Q: A tyrosine on one of the target's helices meets a cluster of nonpolar binder side chains. Which proteins are these?

A: The target is a rhodanese-like domain-containing protein from Clostridioides difficile, facing a 70-residue minibinder. All structures and outcomes here are computed, not measured.

Q: I have the target sequence as: MSVIKIEKALKLDKVIFVDVRTEGEYEEDHILNAINMPLFKNNEHNDVGTIYKMQGKHEAIQKGFDYVSYKLKDIYLQAAELALNYDNIVIYCARGGMRSGSIVNLLYH

And the starting binder as: QKKWYFLEGYGEEEEEDEFEDIEEAFAYGLAKVLPELYKELKKNKFNEEKILKKLLKMLKFYILKKFKNQ

Structure prediction before any mutation:
């Protein structure tokens, strides 16, 4: 597994981008042709955020782990299926895209 | 033959939303473990329970490592 910059990732052949953000974040914007494989669904994200504010970071991490554990098999199987059809799999979290706003600009350029 | 990447954040690097740090740790952990589990599937008979246990152990390791560095 390697860390890659967006400009190089966009030039890869037979590439699939995997957006692991919530379905709401994906619907709002995402890398062109990315699929959504959420680690946290909208309600789960909100629940973990509430736990973080009310109980603290440790409790939020534990709850996050519980949510991800339930879907880990499905995530794994989907990733394995992508590997059958693509040569390059790029997993991303929204932080860079959300912060830069440049995801949309890069896709149009 | 198959190459697995984690996309580097671009733009501002400062992270003030602590939940986003947790989400990123989970995403990074997933990106680390999926290629290793895929390689094991190609080498060995599929054992779903064993593979899921290994994935959970590795994911927990990377998440806790990220948490300790903060």
């Amino acid at each position: 597994m390697s860390v890659i910059k967006i400009e190089k990732a966009l030039k890869l052949d037979k590439v699939i981008f995997v957006d692991v953000r919530t379905e709401g974040e994906y619907e709002e914007d995402h890398i062109l042709n990315a699929i959504n494989m959420p680690l946290f669904k909208n309600n789960e994200h909100n629940d973990v955020g509430t736990i973080y504010k009310m109980q603290g970071k440790h409790e939020a991490i534990q709850k996050g782990f519980d949510y991800v554990s339930y879907k880990l098999k499905d995530i794994y199987l989907q990733a394995a299926e992508l590997a059958l059809n693509y040569d390059n799999i790029v997993i991303y979290c929204a932080r860079g895209g959300m912060r830069s706003g440049s995801i949309v600009n890069l896709l149009y350029h | 033959q198959k190459k697995w990447y984690f996309l580097e954040g671009y733009g501002e690097e400062e992270e003030e939303d602590e939940f986003e740090d947790i989400e990123e740790a989970f995403a990074y952990g997933l990106a680390k473990v999926l290629p290793e589990l895929y390689k094991e599937l190609k080498k060995n008979k599929f054992n779903e329970e064993k593979i899921l246990k290994k994935l959970l152990k590795m994911l927990k390791f990377y998440i806790l490592k990220k948490f300790k560095n903060q």

How do they fit together?

A: The binder's strand pairs with two target strands, while its two helices cover a largely nonpolar surface including the target's Phe40, Phe65 and that tyrosine, Tyr76. Each design is compared with the running best, initially this starting binder.

Q: What does K3E do?

A: Binder Lys3, in the strand, makes backbone hydrogen bonds with target Asp87 and Ile89. Predicted affinity is essentially unchanged, and the mutation is set aside. Glu3 keeps those bonds, which need no particular side chain.

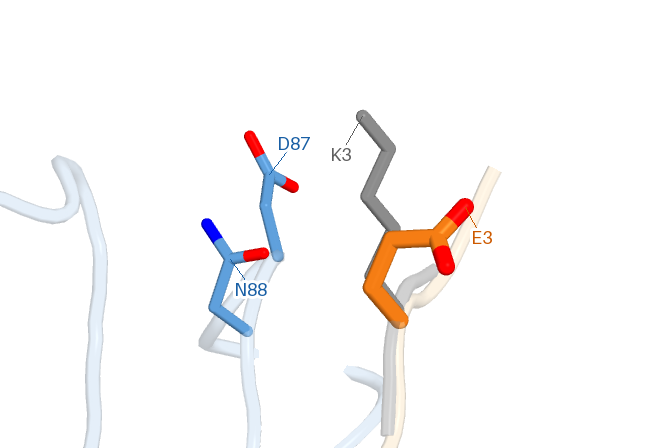
K3E near target Asp87 and Asn88, with the old side chain gray, the new one orange and target residues blue. Here and below, any dashes link polar atoms that lie close in one sampled model; the text follows the consensus of the predictions, so the two can differ.

Q: And E23M?

A: Glu23, in the binder's first helix, sits near the like charge of target Glu25. The mutation is predicted to improve binding, giving a new running best. Met23 packs against target Phe40 and His45, probably replacing repulsion with useful nonpolar contact.

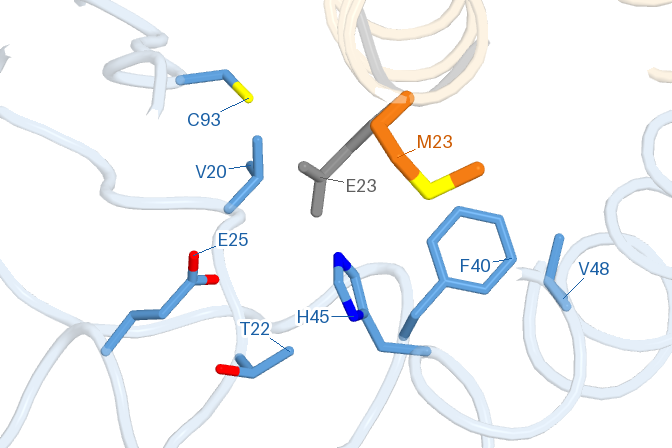
E23M beside target Glu25, Phe40 and His45.

Q: What about W4M with L59F?

A: Trp4, in the binder's strand, rests on target Ala79 and Ile89; Leu59, in its second helix, only grazes target Phe65 and Val68. The modelled interface deteriorates, so neither is kept. Met4 trades Ala79 for Ile91, and Phe59 packs on Phe65 and Val68, but binder Leu64 loses Phe65. Either mutation could be responsible.

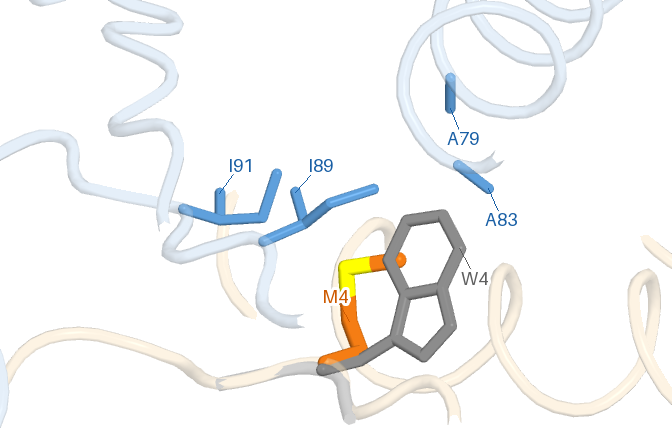
W4M among target Ala79, Ala83, Ile89 and Ile91.

Q: Suppose L59F comes with D17E instead?

A: The binder's loop residue Asp17 has no consistent target contact, and Leu59 again just brushes Phe65 and Val68. Predicted affinity decreases, and both are dropped. Glu17 finds no partner. Phe59 meets Val68, while binder Leu56 and Leu64 lose target Ser69 and Phe65, respectively. The ring may crowd its neighbours, though it is never tested alone.

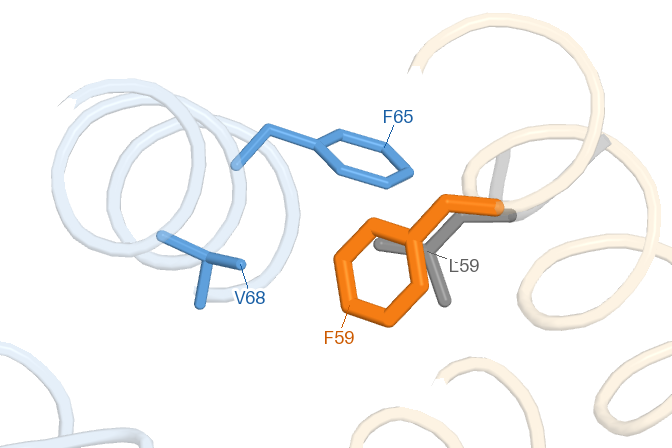
L59F beside target Phe65 and Val68.

Q: How do L30E and L52F fare together?

A: In the binder's helices, Leu30 touches target Leu39 and Ile75, and Leu52 touches target Leu72 and Lys73. The pair is predicted to impair binding and is discarded. Glu30 retains only Ile75, while Phe52 exchanges Leu72 for Tyr76. A charge in nonpolar surroundings is a plausible cost, but the effects cannot be separated.

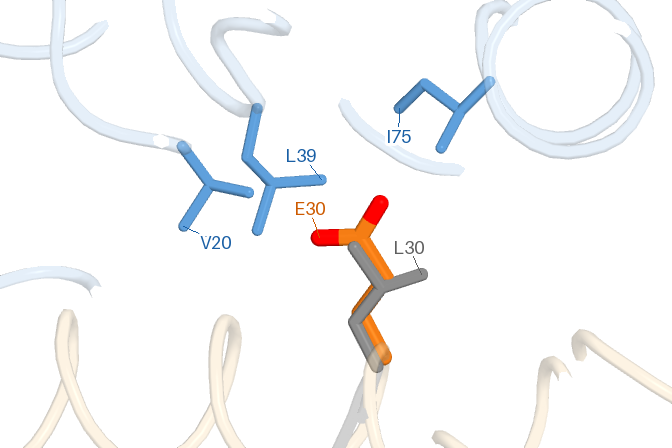
L30E among target Val20, Leu39 and Ile75.

Q: What happens with K2P?

A: Lys2, just before the binder's strand, packs on target Ala83, hydrogen-bonds to the backbone of Ala83 and Tyr86, and forms a salt bridge with Asp87. The modelled interface holds about level, so lysine stays. Pro2 packs on Ala83, Asp87 and Ile89, perhaps offsetting the lost polar bonds.

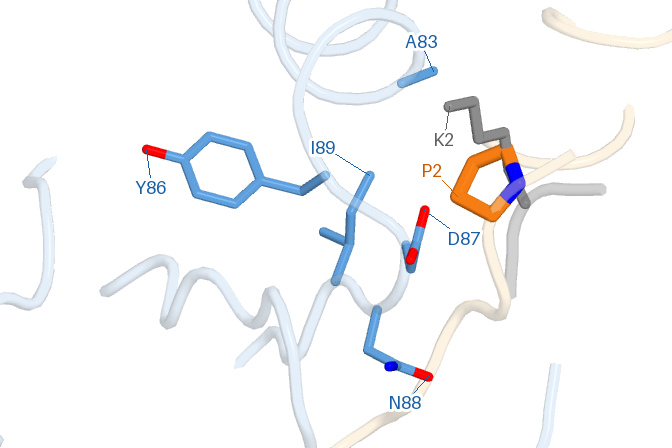
K2P near target Ala83, Tyr86, Asp87 and Ile89.

Q: And L30Q alone?

A: Binder Leu30 lies against target Leu39 and Ile75. Predicted affinity decreases, and leucine is retained. Gln30 touches target Val20 and Leu39 but leaves Ile75, and binder Glu48 loses its salt bridge to target Lys73. This nonpolar patch seems to suit polar groups poorly, even uncharged ones.

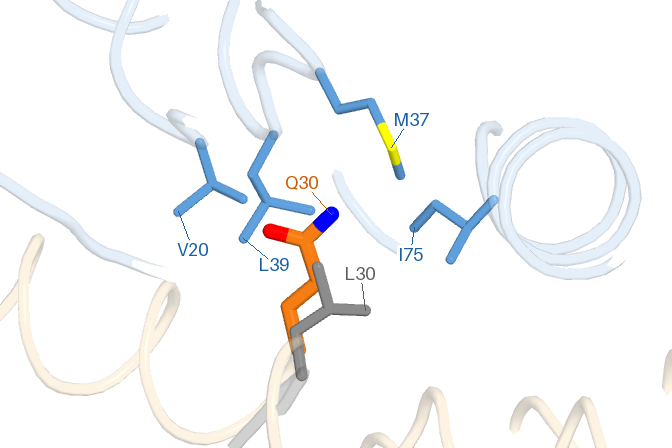
L30Q among target Val20, Met37, Leu39 and Ile75.

Q: What does K3Q change?

A: Binder Lys3 holds target Asp87 and Ile89 through its backbone. Predicted binding barely moves, and the running best stands. Gln3 pairs identically, suggesting that charge matters little here.

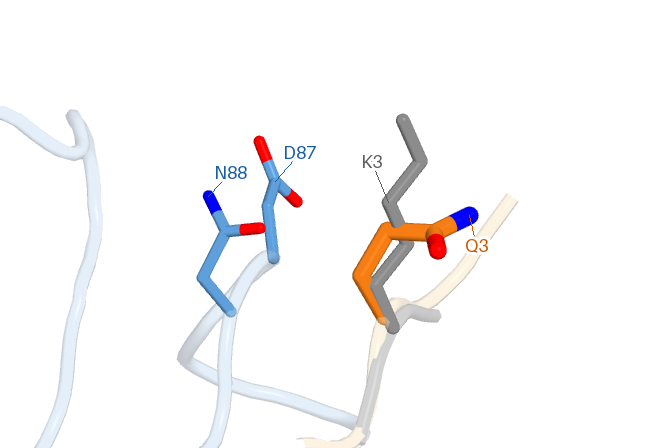
K3Q near target Asp87 and Asn88.

Q: What about L37I with Y38F?

A: In the binder's first helix, Leu37 packs on target Tyr76, and Tyr38 on target Ala80 and Ala83. The modelled interface improves, and both join the running best. Ile37 only skims Tyr76, but Phe38 lies against Tyr76, Ala79 and Ala80, and binder Ile51 and Leu52 also reach Tyr76. Shedding the hydroxyl may let the ring settle better, although neither mutation can be credited alone.

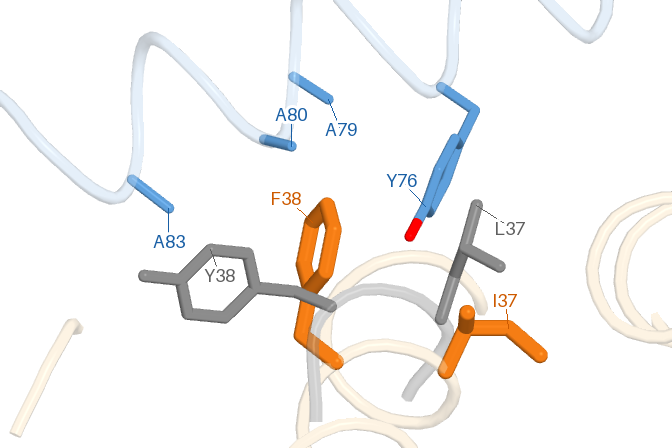
Y38F and L37I beside target Tyr76, Ala79, Ala80 and Ala83.

Q: And L41Q, along the same helix?

A: Binder Leu41 also rests on target Tyr76. Predicted affinity increases, so Gln41 is carried forward. It scarcely touches the tyrosine, while binder Leu55 gains that contact. Perhaps a polar residue at the rim lets the second helix close in, but the contacts do not settle this.

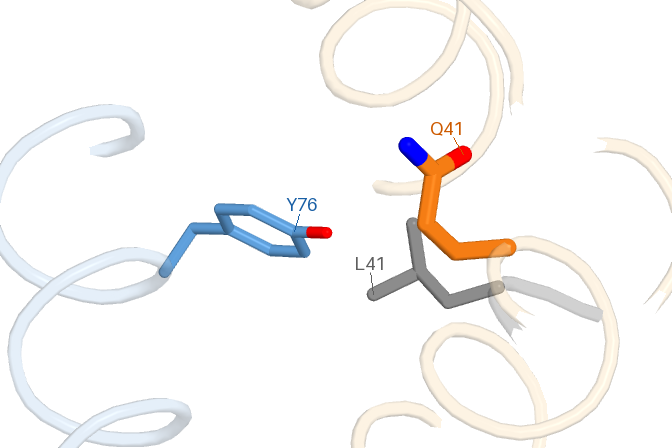
L41Q beside target Tyr76.

Q: What does K3E do in this background?

A: Binder Lys3 still pairs with target Asp87 and Ile89. No real shift in affinity is predicted, and the mutation is left out. Glu3 preserves the same backbone bonds.

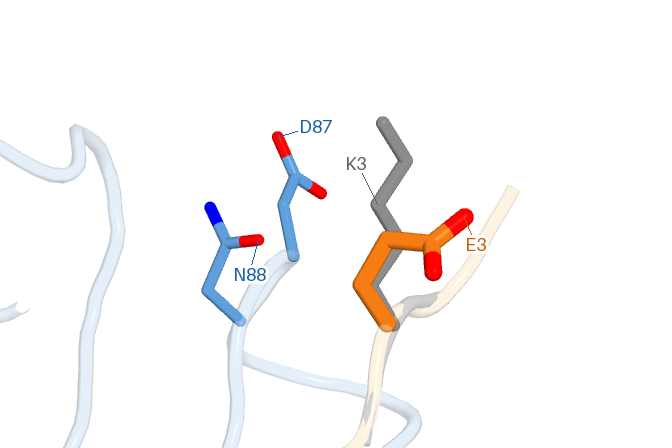
K3E next to target Asp87 and Asn88.

Q: And K2P here?

A: Binder Lys2 still engages target Ala83, Tyr86 and Asp87. Predicted affinity stays much the same, so proline is not adopted. Its packing on Ala83, Asp87 and Ile89 again appears an even trade.

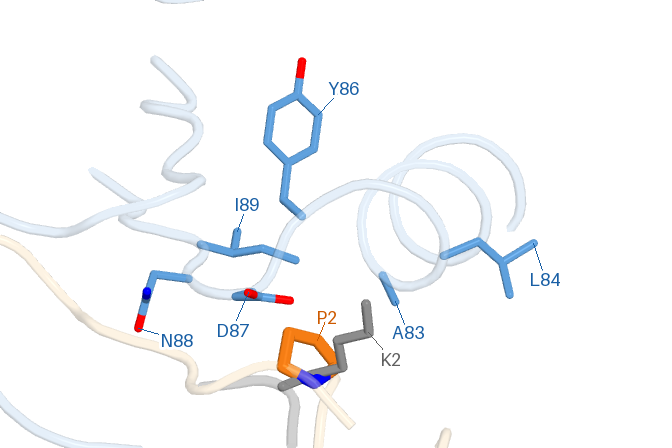
K2P near target Ala83, Tyr86, Asp87 and Ile89.

Q: How does M23G fare?

A: Binder Met23 contacts target Phe40 and His45. This mutation is predicted to impair binding, and methionine remains. Gly23 barely reaches target Cys93, and binder Glu18 loses its bonds to target Tyr52 and Lys57. Glycine probably leaves a gap and may loosen the helix, so merely lacking a negative charge seems insufficient to match methionine.

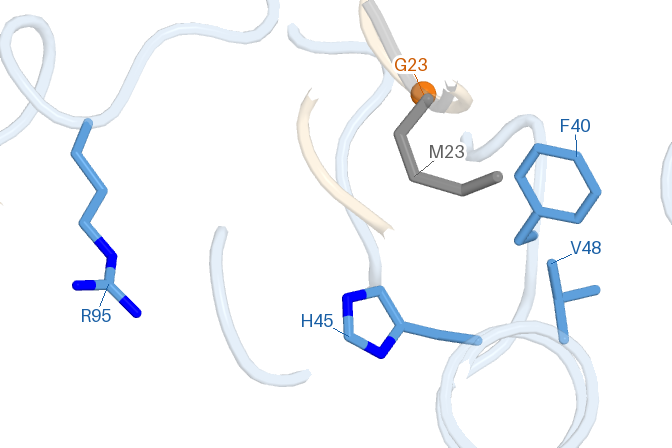
M23G near target Phe40, His45, Val48 and Arg95.

Q: What about W4M with F26M?

A: Binder Trp4 packs on target Ala79, Ile89 and Ile91; Phe26, in the binder's first helix, sits among target Phe40, Gly64, Phe65 and Val68. The modelled interface deteriorates sharply, and both are rejected. Met4 loses Ala79, and Met26 swaps Val68 for Ile61. Flexible chains may fill these spaces less well than broad rings. The drop exceeds that of the earlier W4M design, which points toward position 26 without isolating it.

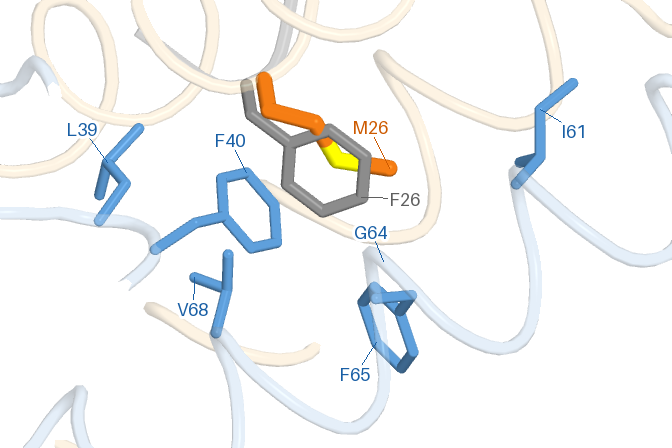
F26M among target Phe40, Ile61, Gly64, Phe65 and Val68.

Q: And K3E combined with I63T?

A: Binder Lys3 pairs with target Asp87 and Ile89, while Ile63, in the binder's second helix, touches target Phe65. Binding is predicted to stay comparable, and neither is taken up. Glu3 keeps the pairing, and Thr63 still meets Phe65, perhaps because threonine shares isoleucine's branched shape.

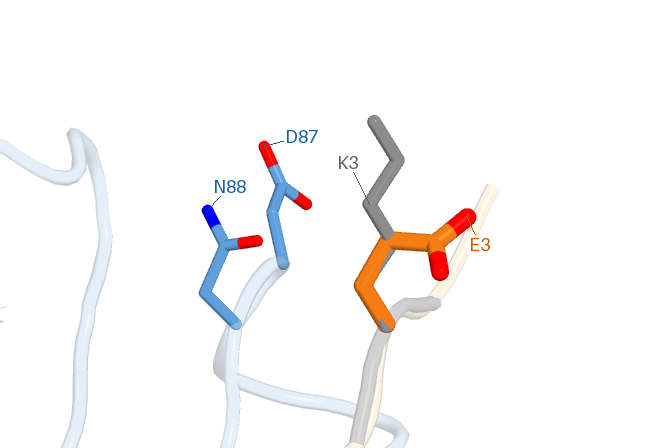
K3E alongside target Asp87 and Asn88.

Q: What does G9W do?

A: Gly9, in the loop after the binder's strand, makes no lasting target contact. Predicted affinity is about the same, so glycine stays. Trp9 touches target Gly96, apparently too peripheral a contact to matter.

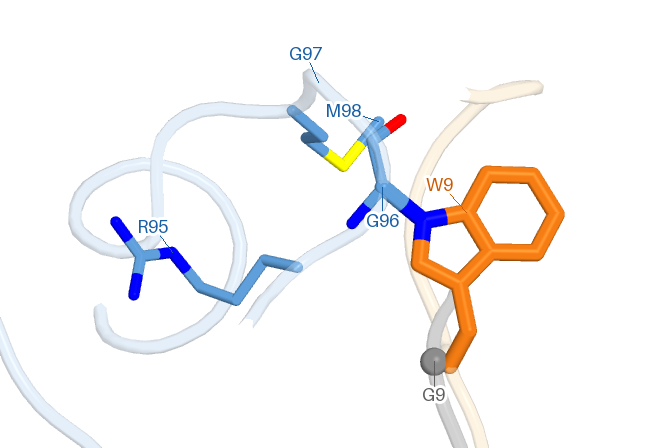
G9W near target Arg95, Gly96, Gly97 and Met98.

Q: Which design is best overall?

A: The one carrying E23M, L37I, Y38F and L41Q. Its modelled interface is confidently placed and greatly improved over the start.

Its sequence is: QKKWYFLEGYGEEEEEDEFEDIMEAFAYGLAKVLPEIFKEQKKNKFNEEKILKKLLKMLKFYILKKFKNQ

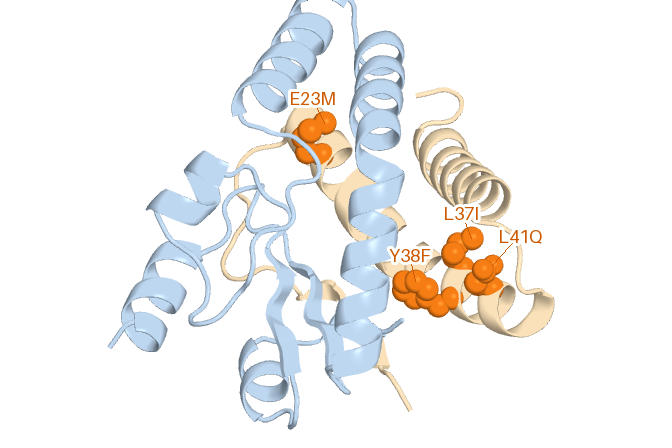
The final complex, with the target pale blue, the binder pale orange and side chains differing from the start as orange spheres.

Q: So what does this target want from a binder?

A: The predictions favor a paired strand backed by close nonpolar packing. Binder residues 3 to 8 supply backbone bonds to the target segments around Ser2 and Ile89. Binder positions 2, 3 and 9 tolerate the substitutions tried, without gain.

In the binder's helices, the predictions favor methionine at 23 against target Phe40 and His45, and leucine at 30 against target Leu39 and Ile75. Around target Tyr76, they favor binder Ile37 and Phe38 together, with polar Gln41 at the rim. The binder's aromatic Trp4 and Phe26 look worth keeping, though that evidence comes from paired mutations.

The predictions argue against glutamate or glycine at binder position 23, polar side chains at 30 and, more tentatively, phenylalanine at 59.